# An antibody Fv against a glutaredoxin domain protein

The starting design is an antibody Fv that rests both of its chains on the loops and nearby helices of its target, a glutaredoxin domain-containing protein from the Microgenomates group. Nothing here is measured in a lab: the structures and the effect of every swap are computed predictions.

Target sequence: MVTIYQGEWCPYCKHVRDWIAENLNDIPLVFISVPHDRSERIKLKEISGQVFVPTLIDEETKTIIPDDDDKIIEYLSKKFRDKSPESRDKEFKEGDSRSIT

Starting design: VH: DVQLQESGPSLVKPSQTLSLTCSVTGDSISTGEWSWIRKFPGNRLEYMGYVDEGDNTDYNPSLKSRISITRDTSKNQYYLDLNSVTTEDTATYYCANLHRGYWGQGTLVTVSA VL: DIVLTQSPATLSVTPGNSVSLSCRASQSVSSLLHWYQQKSHESPRLLIKFASTRLSGIPSRFSGSGSGTDFTLSINSVETEDFGMYFCQQRVSELYTFGGGTKLEIK

Predicted structure:
Amino acid sequence: MVTIYQGEWCPYCKHVRDWIAENLNDIPLVFISVPHDRSERIKLKEISGQVFVPTLIDEETKTIIPDDDDKIIEYLSKKFRDKSPESRDKEFKEGDSRSIT
Amino acid sequence: DVQLQESGPSLVKPSQTLSLTCSVTGDSISTGEWSWIRKFPGNRLEYMGYVDEGDNTDYNPSLKSRISITRDTSKNQYYLDLNSVTTEDTATYYCANLHRGYWGQGTLVTVSA
Amino acid sequence: DIVLTQSPATLSVTPGNSVSLSCRASQSVSSLLHWYQQKSHESPRLLIKFASTRLSGIPSRFSGSGSGTDFTLSINSVETEDFGMYFCQQRVSELYTFGGGTKLEIK
Repeated sequence: MVTIYQGEWCPYCKHVRDWIAENLNDIPLVFISVPHDRSERIKLKEISGQVFVPTLIDEETKTIIPDDDDKIIEYLSKKFRDKSPESRDKEFKEGDSRSIT
Repeated sequence: DVQLQESGPSLVKPSQTLSLTCSVTGDSISTGEWSWIRKFPGNRLEYMGYVDEGDNTDYNPSLKSRISITRDTSKNQYYLDLNSVTTEDTATYYCANLHRGYWGQGTLVTVSA
Repeated sequence: DIVLTQSPATLSVTPGNSVSLSCRASQSVSSLLHWYQQKSHESPRLLIKFASTRLSGIPSRFSGSGSGTDFTLSINSVETEDFGMYFCQQRVSELYTFGGGTKLEIK
């Protein structure tokens, strides 16, 4: 499961959300909104050791990408758009992007 | 390309207010976190604080009683005001966006009678 | 507050040789440590984010490693353009701190 800590006001978080909307389809991602006050981001600090957003956590690979929208996008692109032909073709849908699992 | 440029006086008398301007081109300051950092003689760097898109500020506690960071989005500029300066405030002052790694060229401010 | 101690204070090197610069934190910063270069008469330049992630446009001879309290910036085959100051910076808390710097100079 991939989780992205983010804020609706944050332009770097918006960059990640916009990229996901344009490039990924039918991928279950969890978005967690953080408080605007950084001192109140207790869970984010506990999990990632820092308080900045966007922060990606992938529990399957034990990956944490703190505070780097470009790196998060690169990671999501490799994980969900880079294909294994077999894993991307499990369920055929006309018009479905096979780069999305 | 994004450029940050500091401007202001190079000499300030003790007890006066040091006022600097950061002019930003190539990106808008209406969003993001915009900081001031200073480098003392002897190469010590000190983070001073930031202003962000909600006009939220957070300041180094050692400066909190003397510092103000503000912005004018219509000019795409943000500002440092440091009150009651002493000779210990002599430093090179930088504006920066630390999230993106953007820094100005720095401006030396000398505090001297 | 988190103190970052850089060593050595000065490192003299002949171009073409490789060097390692150390940054030690007074308490764990996980991987949330950044490396900056500042050449003479220039602004600081971010080289490495999050201990090991090289920024776009930074030469591949620069690399970072470490986590927790001990961090290293390595420069393989130093070039004459690499001389200057190198700073580490932590971003664990909202009060950012910088190391005292390492001066890289020509031997």

Numbering runs sequentially along each chain. Binder residues are marked heavy or light, and all others belong to the target.

Heavy T31, N97, H99 and R100 gather around the target's P11 and Y12, while heavy E33 forms a salt bridge with R38. Light R91 and Y96 lie against F52, and light K49, F50 and R91 meet an acidic stretch running from D67 to D70. Each variant is compared with the parent sequence, meaning the best design up to that point.

## Around Y12, H36 and R38

What happens with heavy G32->D / heavy N56->Y / light Y96->F?

The combination is predicted to be advantageous and becomes the parent sequence. Glycine hardly reaches P11 and Y12, whereas heavy D32 rests against both and hydrogen-bonds to Y12. Heavy Y56 keeps the contact with H36, now using an aromatic ring, and light F96 stays on F52 without its hydroxyl. The new hydrogen bond is a plausible contributor, but this variant alone cannot separate the swaps.

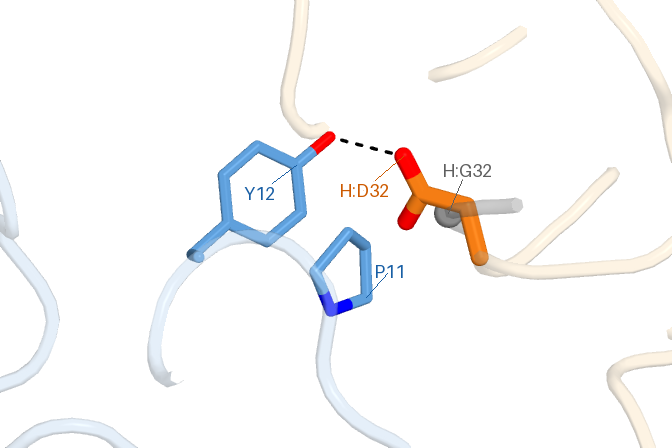
Heavy G32->D beside P11 and Y12, with the old side chain in gray, the new one in orange and target residues in blue. The close-ups each come from a single predicted structure, whose polar contacts are dashed; the text goes by what most predictions agree on, which may be fewer bonds.

How does heavy E33->R / light K49->R / light F96->R fare?

This variant is expected to be a far weaker binder and is dropped. In the parent sequence, heavy E33 pairs with R38, light K49 pairs with D68 and D70, and light F96 lies on F52. The variant cannot be placed reliably, so its contacts are unknown. Likely problems are a positive charge facing R38 and the loss of a ring against F52.

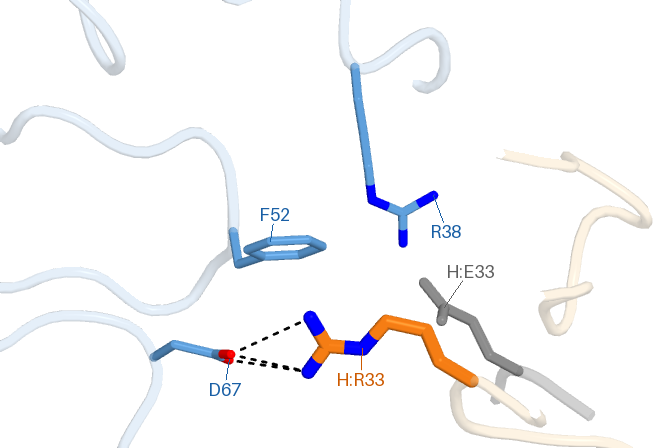
Heavy E33->R, shown with target residues R38, F52 and D67.

What is the effect of heavy D32->Q / heavy Y56->R?

The pair is predicted to be damaging and is not kept. Heavy Q32 retains the aspartate's contacts with P11 and Y12, heavy R56 stays on H36 and adds a hydrogen bond, and heavy R100 gains a salt bridge with D69. These contacts do not explain the decline.

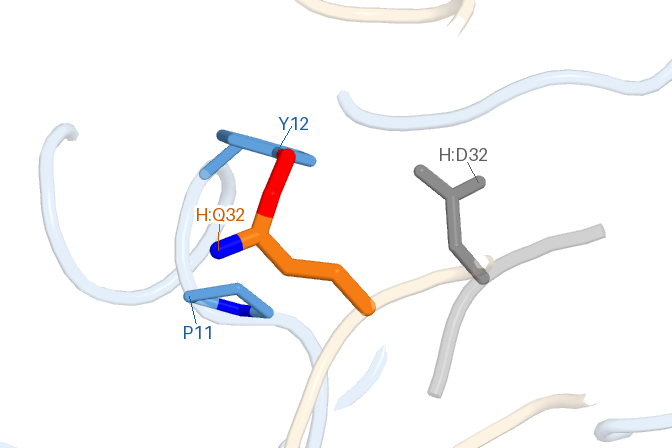
Heavy D32->Q next to the target's P11 and Y12.

What does heavy D52->T do alone?

A weaker binder is expected, so the aspartate stays. It only grazes H36, and threonine is similarly distant from H36 and W9. Such faint contacts say little, though the loop may prefer a negative charge or a side chain that does not branch so near the backbone.

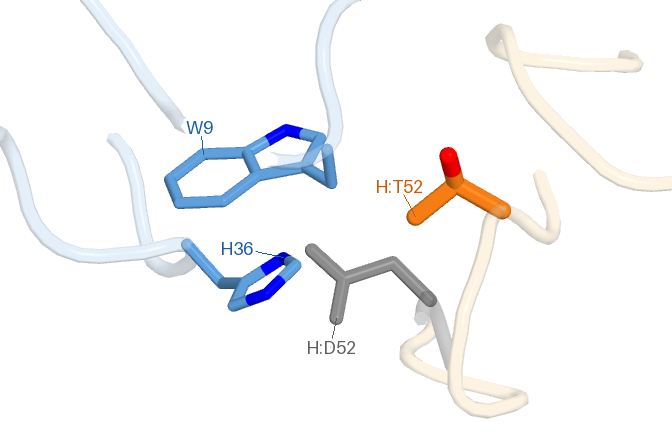
Heavy D52->T with the target's W9 and H36.

What comes of heavy D32->E / light R91->I?

These swaps are predicted to be severely damaging and are discarded. No dependable arrangement of the complex emerges. Light R91 normally touches F52 and forms a salt bridge with D67, which isoleucine cannot make. The longer glutamate may also fit P11 and Y12 less well than heavy D32.

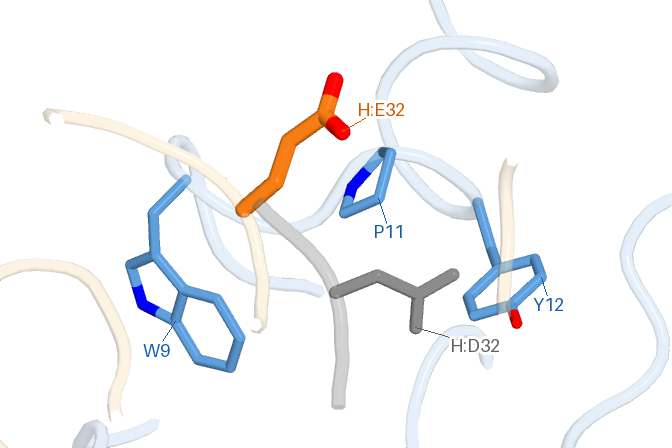
Heavy D32->E, drawn with target residues W9, P11 and Y12.

How does the design respond to heavy Y50->G / heavy H99->L / light V92->D?

Binding is expected to be much weaker, and the parent sequence stands. The original residues lie against R38, Y12 and Q50 respectively, but the variant's position on the target is uncertain. Glycine removes a whole ring, leucine replaces a polar ring, and aspartate puts a charge where a nonpolar group was. Any of these could be responsible.

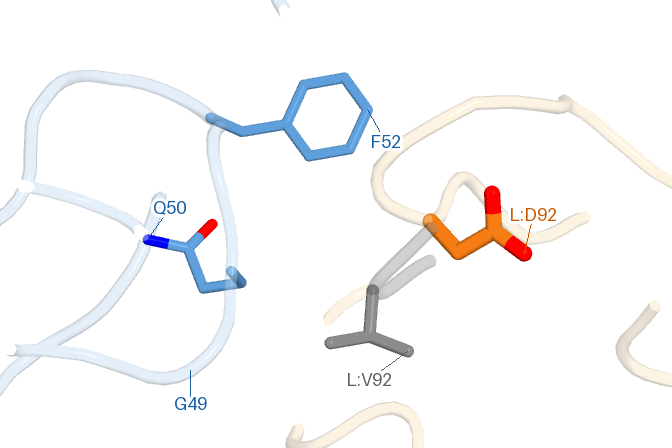
Light V92->D near the target's G49, Q50 and F52.

## The loops carrying D67, H36 and Q50

What about light F50->Y?

This swap is predicted to be advantageous and is carried forward. The ring still lies against D67 and D68, and the residue now hydrogen-bonds to both the side chain and the backbone of D67. Tyrosine differs only by a hydroxyl, so the gain probably comes from giving this acidic loop a polar partner while preserving the packing.

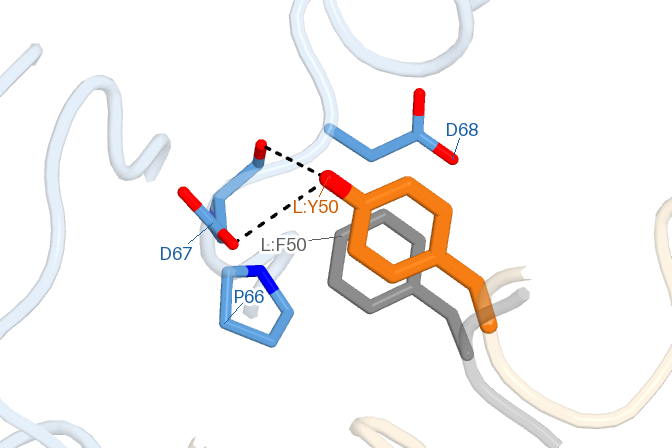
Light F50->Y alongside the target's P66, D67 and D68.

What follows from heavy Y56->D?

The variant is expected to be a much weaker binder and is set aside. Tyrosine lies against H36, whereas with aspartate the complex has no trustworthy placement. A histidine might seem a natural partner for an acid, but it is often uncharged, and this one appears to favor a broad ring at this position.

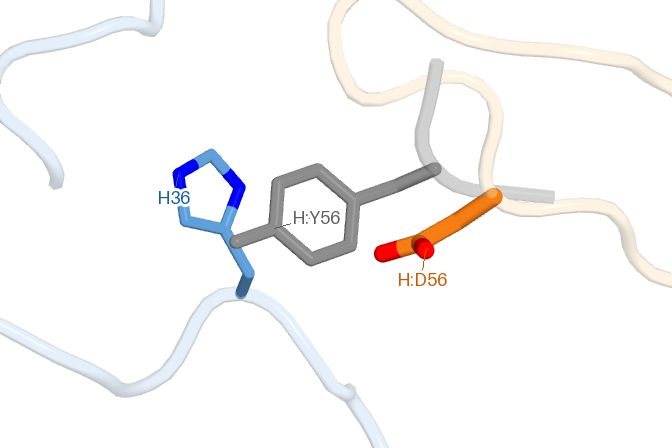
Heavy Y56->D with the target's H36.

How does light L33->F / light V92->L turn out?

The pair is predicted to be highly advantageous and joins the parent sequence. Light position 33 has no consistent target contact with either residue. Light V92 rests on Q50, while leucine only brushes G49, Q50 and F52.

Nearby, light E94 gains contact with V51 and loses a hydrogen bond to the S39 backbone, and light R91 no longer sits close to the like-charged R38. Heavy E53 also leaves W9. The loops may be settling in a way that eases repulsion, but the direct contacts do not explain so large a gain, and neither swap can claim it alone.

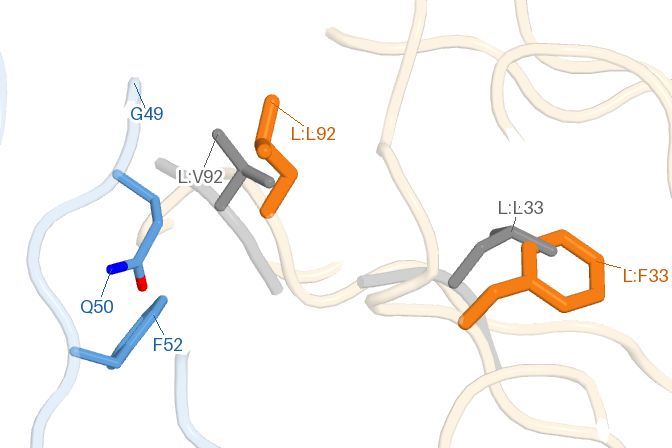
Light L33->F / light V92->L with the target's G49, Q50 and F52.

## The Y12 helix, F52 and the acidic stretch

What happens on reversing an earlier swap with heavy D32->G?

The reversal is predicted to be strongly damaging, so aspartate remains. Glycine loses both the packing and the hydrogen bond on Y12 and scarcely reaches P11. Heavy N97 and H99 gain hydrogen bonds to Y12 and D67 respectively, and heavy E53 returns to W9, without making up the loss. This single swap shows that heavy D32 matters in its own right.

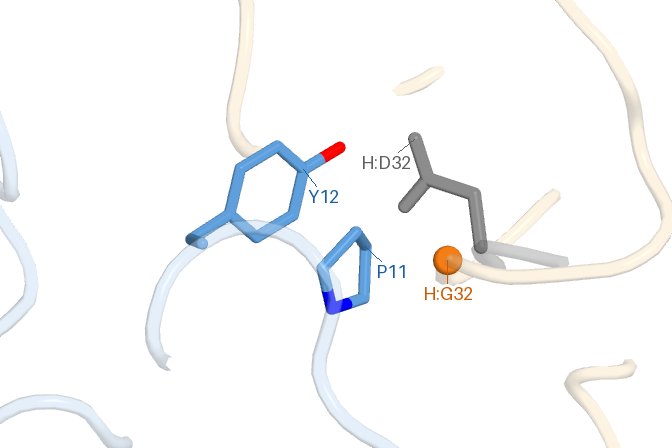
Heavy D32->G beside the target's P11 and Y12.

Where does heavy E33->V / light R91->Y / light F96->L lead?

A far weaker binder is expected, and none of the swaps is kept. The variant has no reliable fit on the target. Valine and tyrosine cannot reproduce the salt bridges from heavy E33 to R38 and light R91 to D67, and leucine offers F52 no aromatic ring. Losing both charge pairs is a plausible cause.

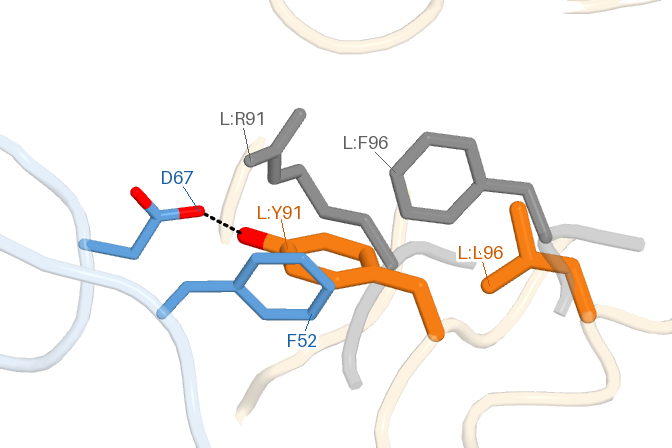
Light R91->Y / light F96->L with the target's F52 and D67.

What is the result of light L32->F?

It is predicted to be very damaging, and leucine is retained. Both side chains lie against Q50 and P66, so the visible differences are elsewhere. Light R91 gains contact with F52 but is again close to R38, light E94 loses V51, and heavy E53 touches W9. This undoes several shifts seen with light L33->F / light V92->L, suggesting that the bulkier ring disturbs its neighbors.

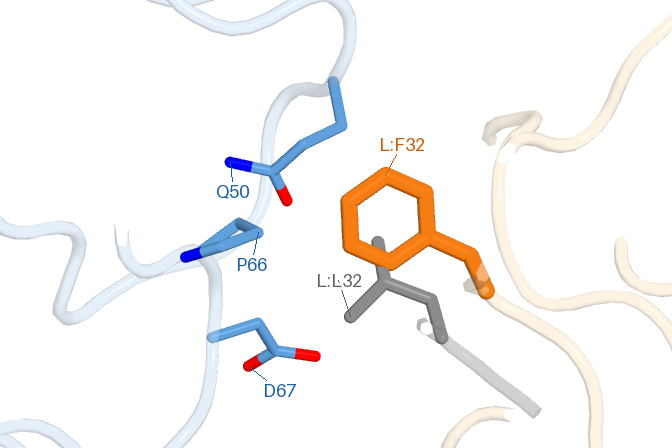
Light L32->F, shown with target residues Q50, P66 and D67.

How does heavy Y56->H / heavy D58->W / light Y50->K compare?

This variant is expected to bind far more weakly and is dropped. Heavy H56 still touches H36, while heavy W58 has no consistent partner where aspartate grazed R38. Light K50 keeps the backbone hydrogen bond to D67 and forms a salt bridge with it, but gives up the ring's contact with D68. Light R91 meanwhile loses its own bridge to D67, so the lysine may simply displace an existing partner.

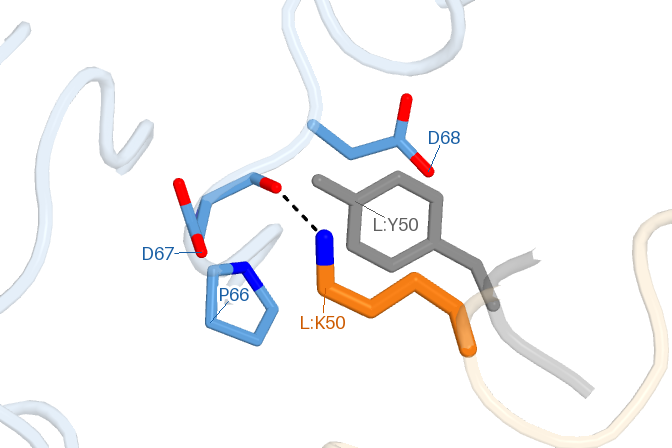
Light Y50->K beside the target's P66, D67 and D68.

What does heavy H99->R / light S30->Q bring?

The variant is expected to be a stronger binder and becomes the parent sequence. Heavy R99 keeps histidine's contact with Y12 and adds salt bridges to D67 and D69, plus a hydrogen bond to the D67 backbone. Light Q30 hydrogen-bonds to the S48 backbone, where serine had no lasting contact, and heavy E53 regains W9. Both longer side chains seem to reach new partners, and either or both may account for the gain.

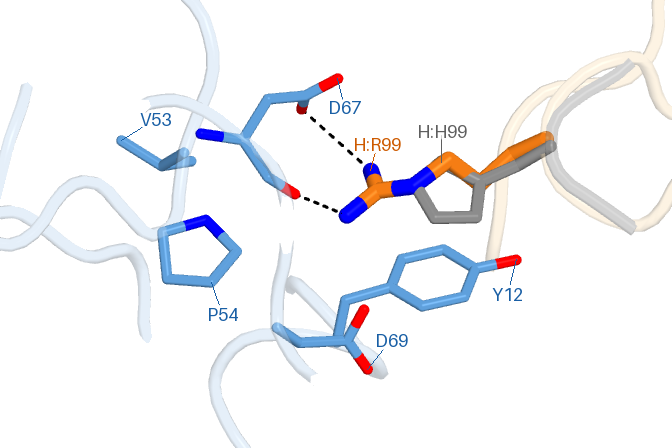
Heavy H99->R among target residues Y12, V53, P54, D67 and D69.

What happens with heavy D32->G / light E94->H?

Together they are predicted to be damaging and are not adopted. Glycine again loses Y12, and light H94 merely skims F52 where glutamate lay against R38 and V51. New contacts from heavy T31 to P11, heavy E53 to H36 and light R91 to F52 apparently do not compensate. Since the glycine swap hurts on its own in an earlier variant, the histidine's share is unclear.

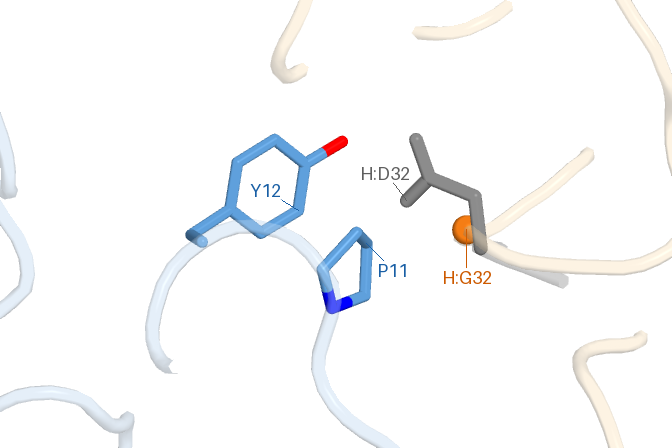
Heavy D32->G, drawn with the target's P11 and Y12.

How do the conservative swaps heavy D32->E / heavy Y50->F / heavy R100->K fare?

They are expected to give a weaker binder, leaving the parent sequence unchanged. Heavy E32 preserves the contacts with P11 and Y12, and heavy F50 stays on R38. The clearest change is that heavy R100 lies against Y12 and hydrogen-bonds to it, while lysine hardly reaches it. Arginine's flat guanidinium group may therefore matter beyond its charge, although the other swaps could contribute.

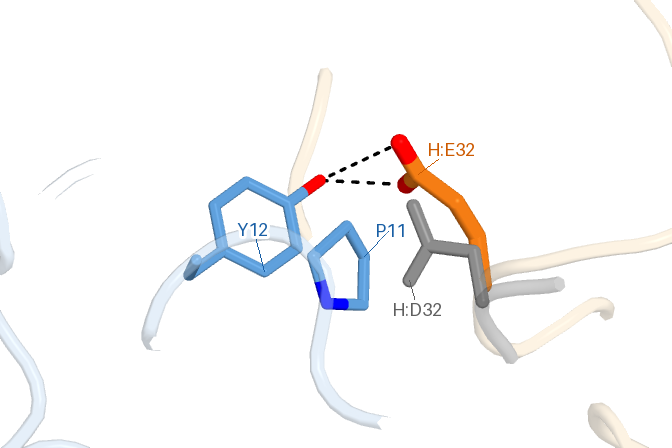
Heavy D32->E next to the target's P11 and Y12.

## The whole interface

The best design carries heavy G32->D / N56->Y / H99->R and light S30->Q / L33->F / F50->Y / V92->L / Y96->F. It is expected to be a far stronger binder than the starting design, and its interface is predicted with confidence.

Final design: VH: DVQLQESGPSLVKPSQTLSLTCSVTGDSISTDEWSWIRKFPGNRLEYMGYVDEGDYTDYNPSLKSRISITRDTSKNQYYLDLNSVTTEDTATYYCANLRRGYWGQGTLVTVSA VL: DIVLTQSPATLSVTPGNSVSLSCRASQSVQSLFHWYQQKSHESPRLLIKYASTRLSGIPSRFSGSGSGTDFTLSINSVETEDFGMYFCQQRLSELFTFGGGTKLEIK

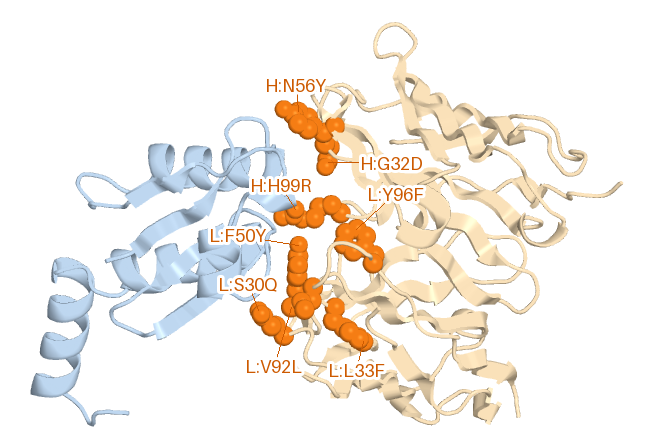
The final complex, with the target in pale blue, the binder in pale orange and side chains that differ from the start as orange spheres.

The predictions favor a binder that surrounds Y12 with side chains able to pack and hydrogen-bond. Aspartate at heavy 32 has the firmest support, accompanied by arginines at heavy 99 and 100. The acidic stretch suits tyrosine at light 50 and positive charges at heavy 99, light 49 and light 91. H36 is best served by tyrosine at heavy 56 and aspartate at heavy 52.

With support only from grouped swaps, the predictions also favor an acid at heavy 33 and a ring at heavy 50 for R38, a ring at light 96 for F52, glutamine at light 30 for the S48 backbone, and light F33 together with light L92.

They disfavor glycine at heavy 32, threonine at heavy 52, aspartate at heavy 56 and phenylalanine in place of light L32. Every variant that replaces heavy E33 or light R91 is predicted to bind much more weakly, so their salt bridges to R38 and D67 appear worth preserving.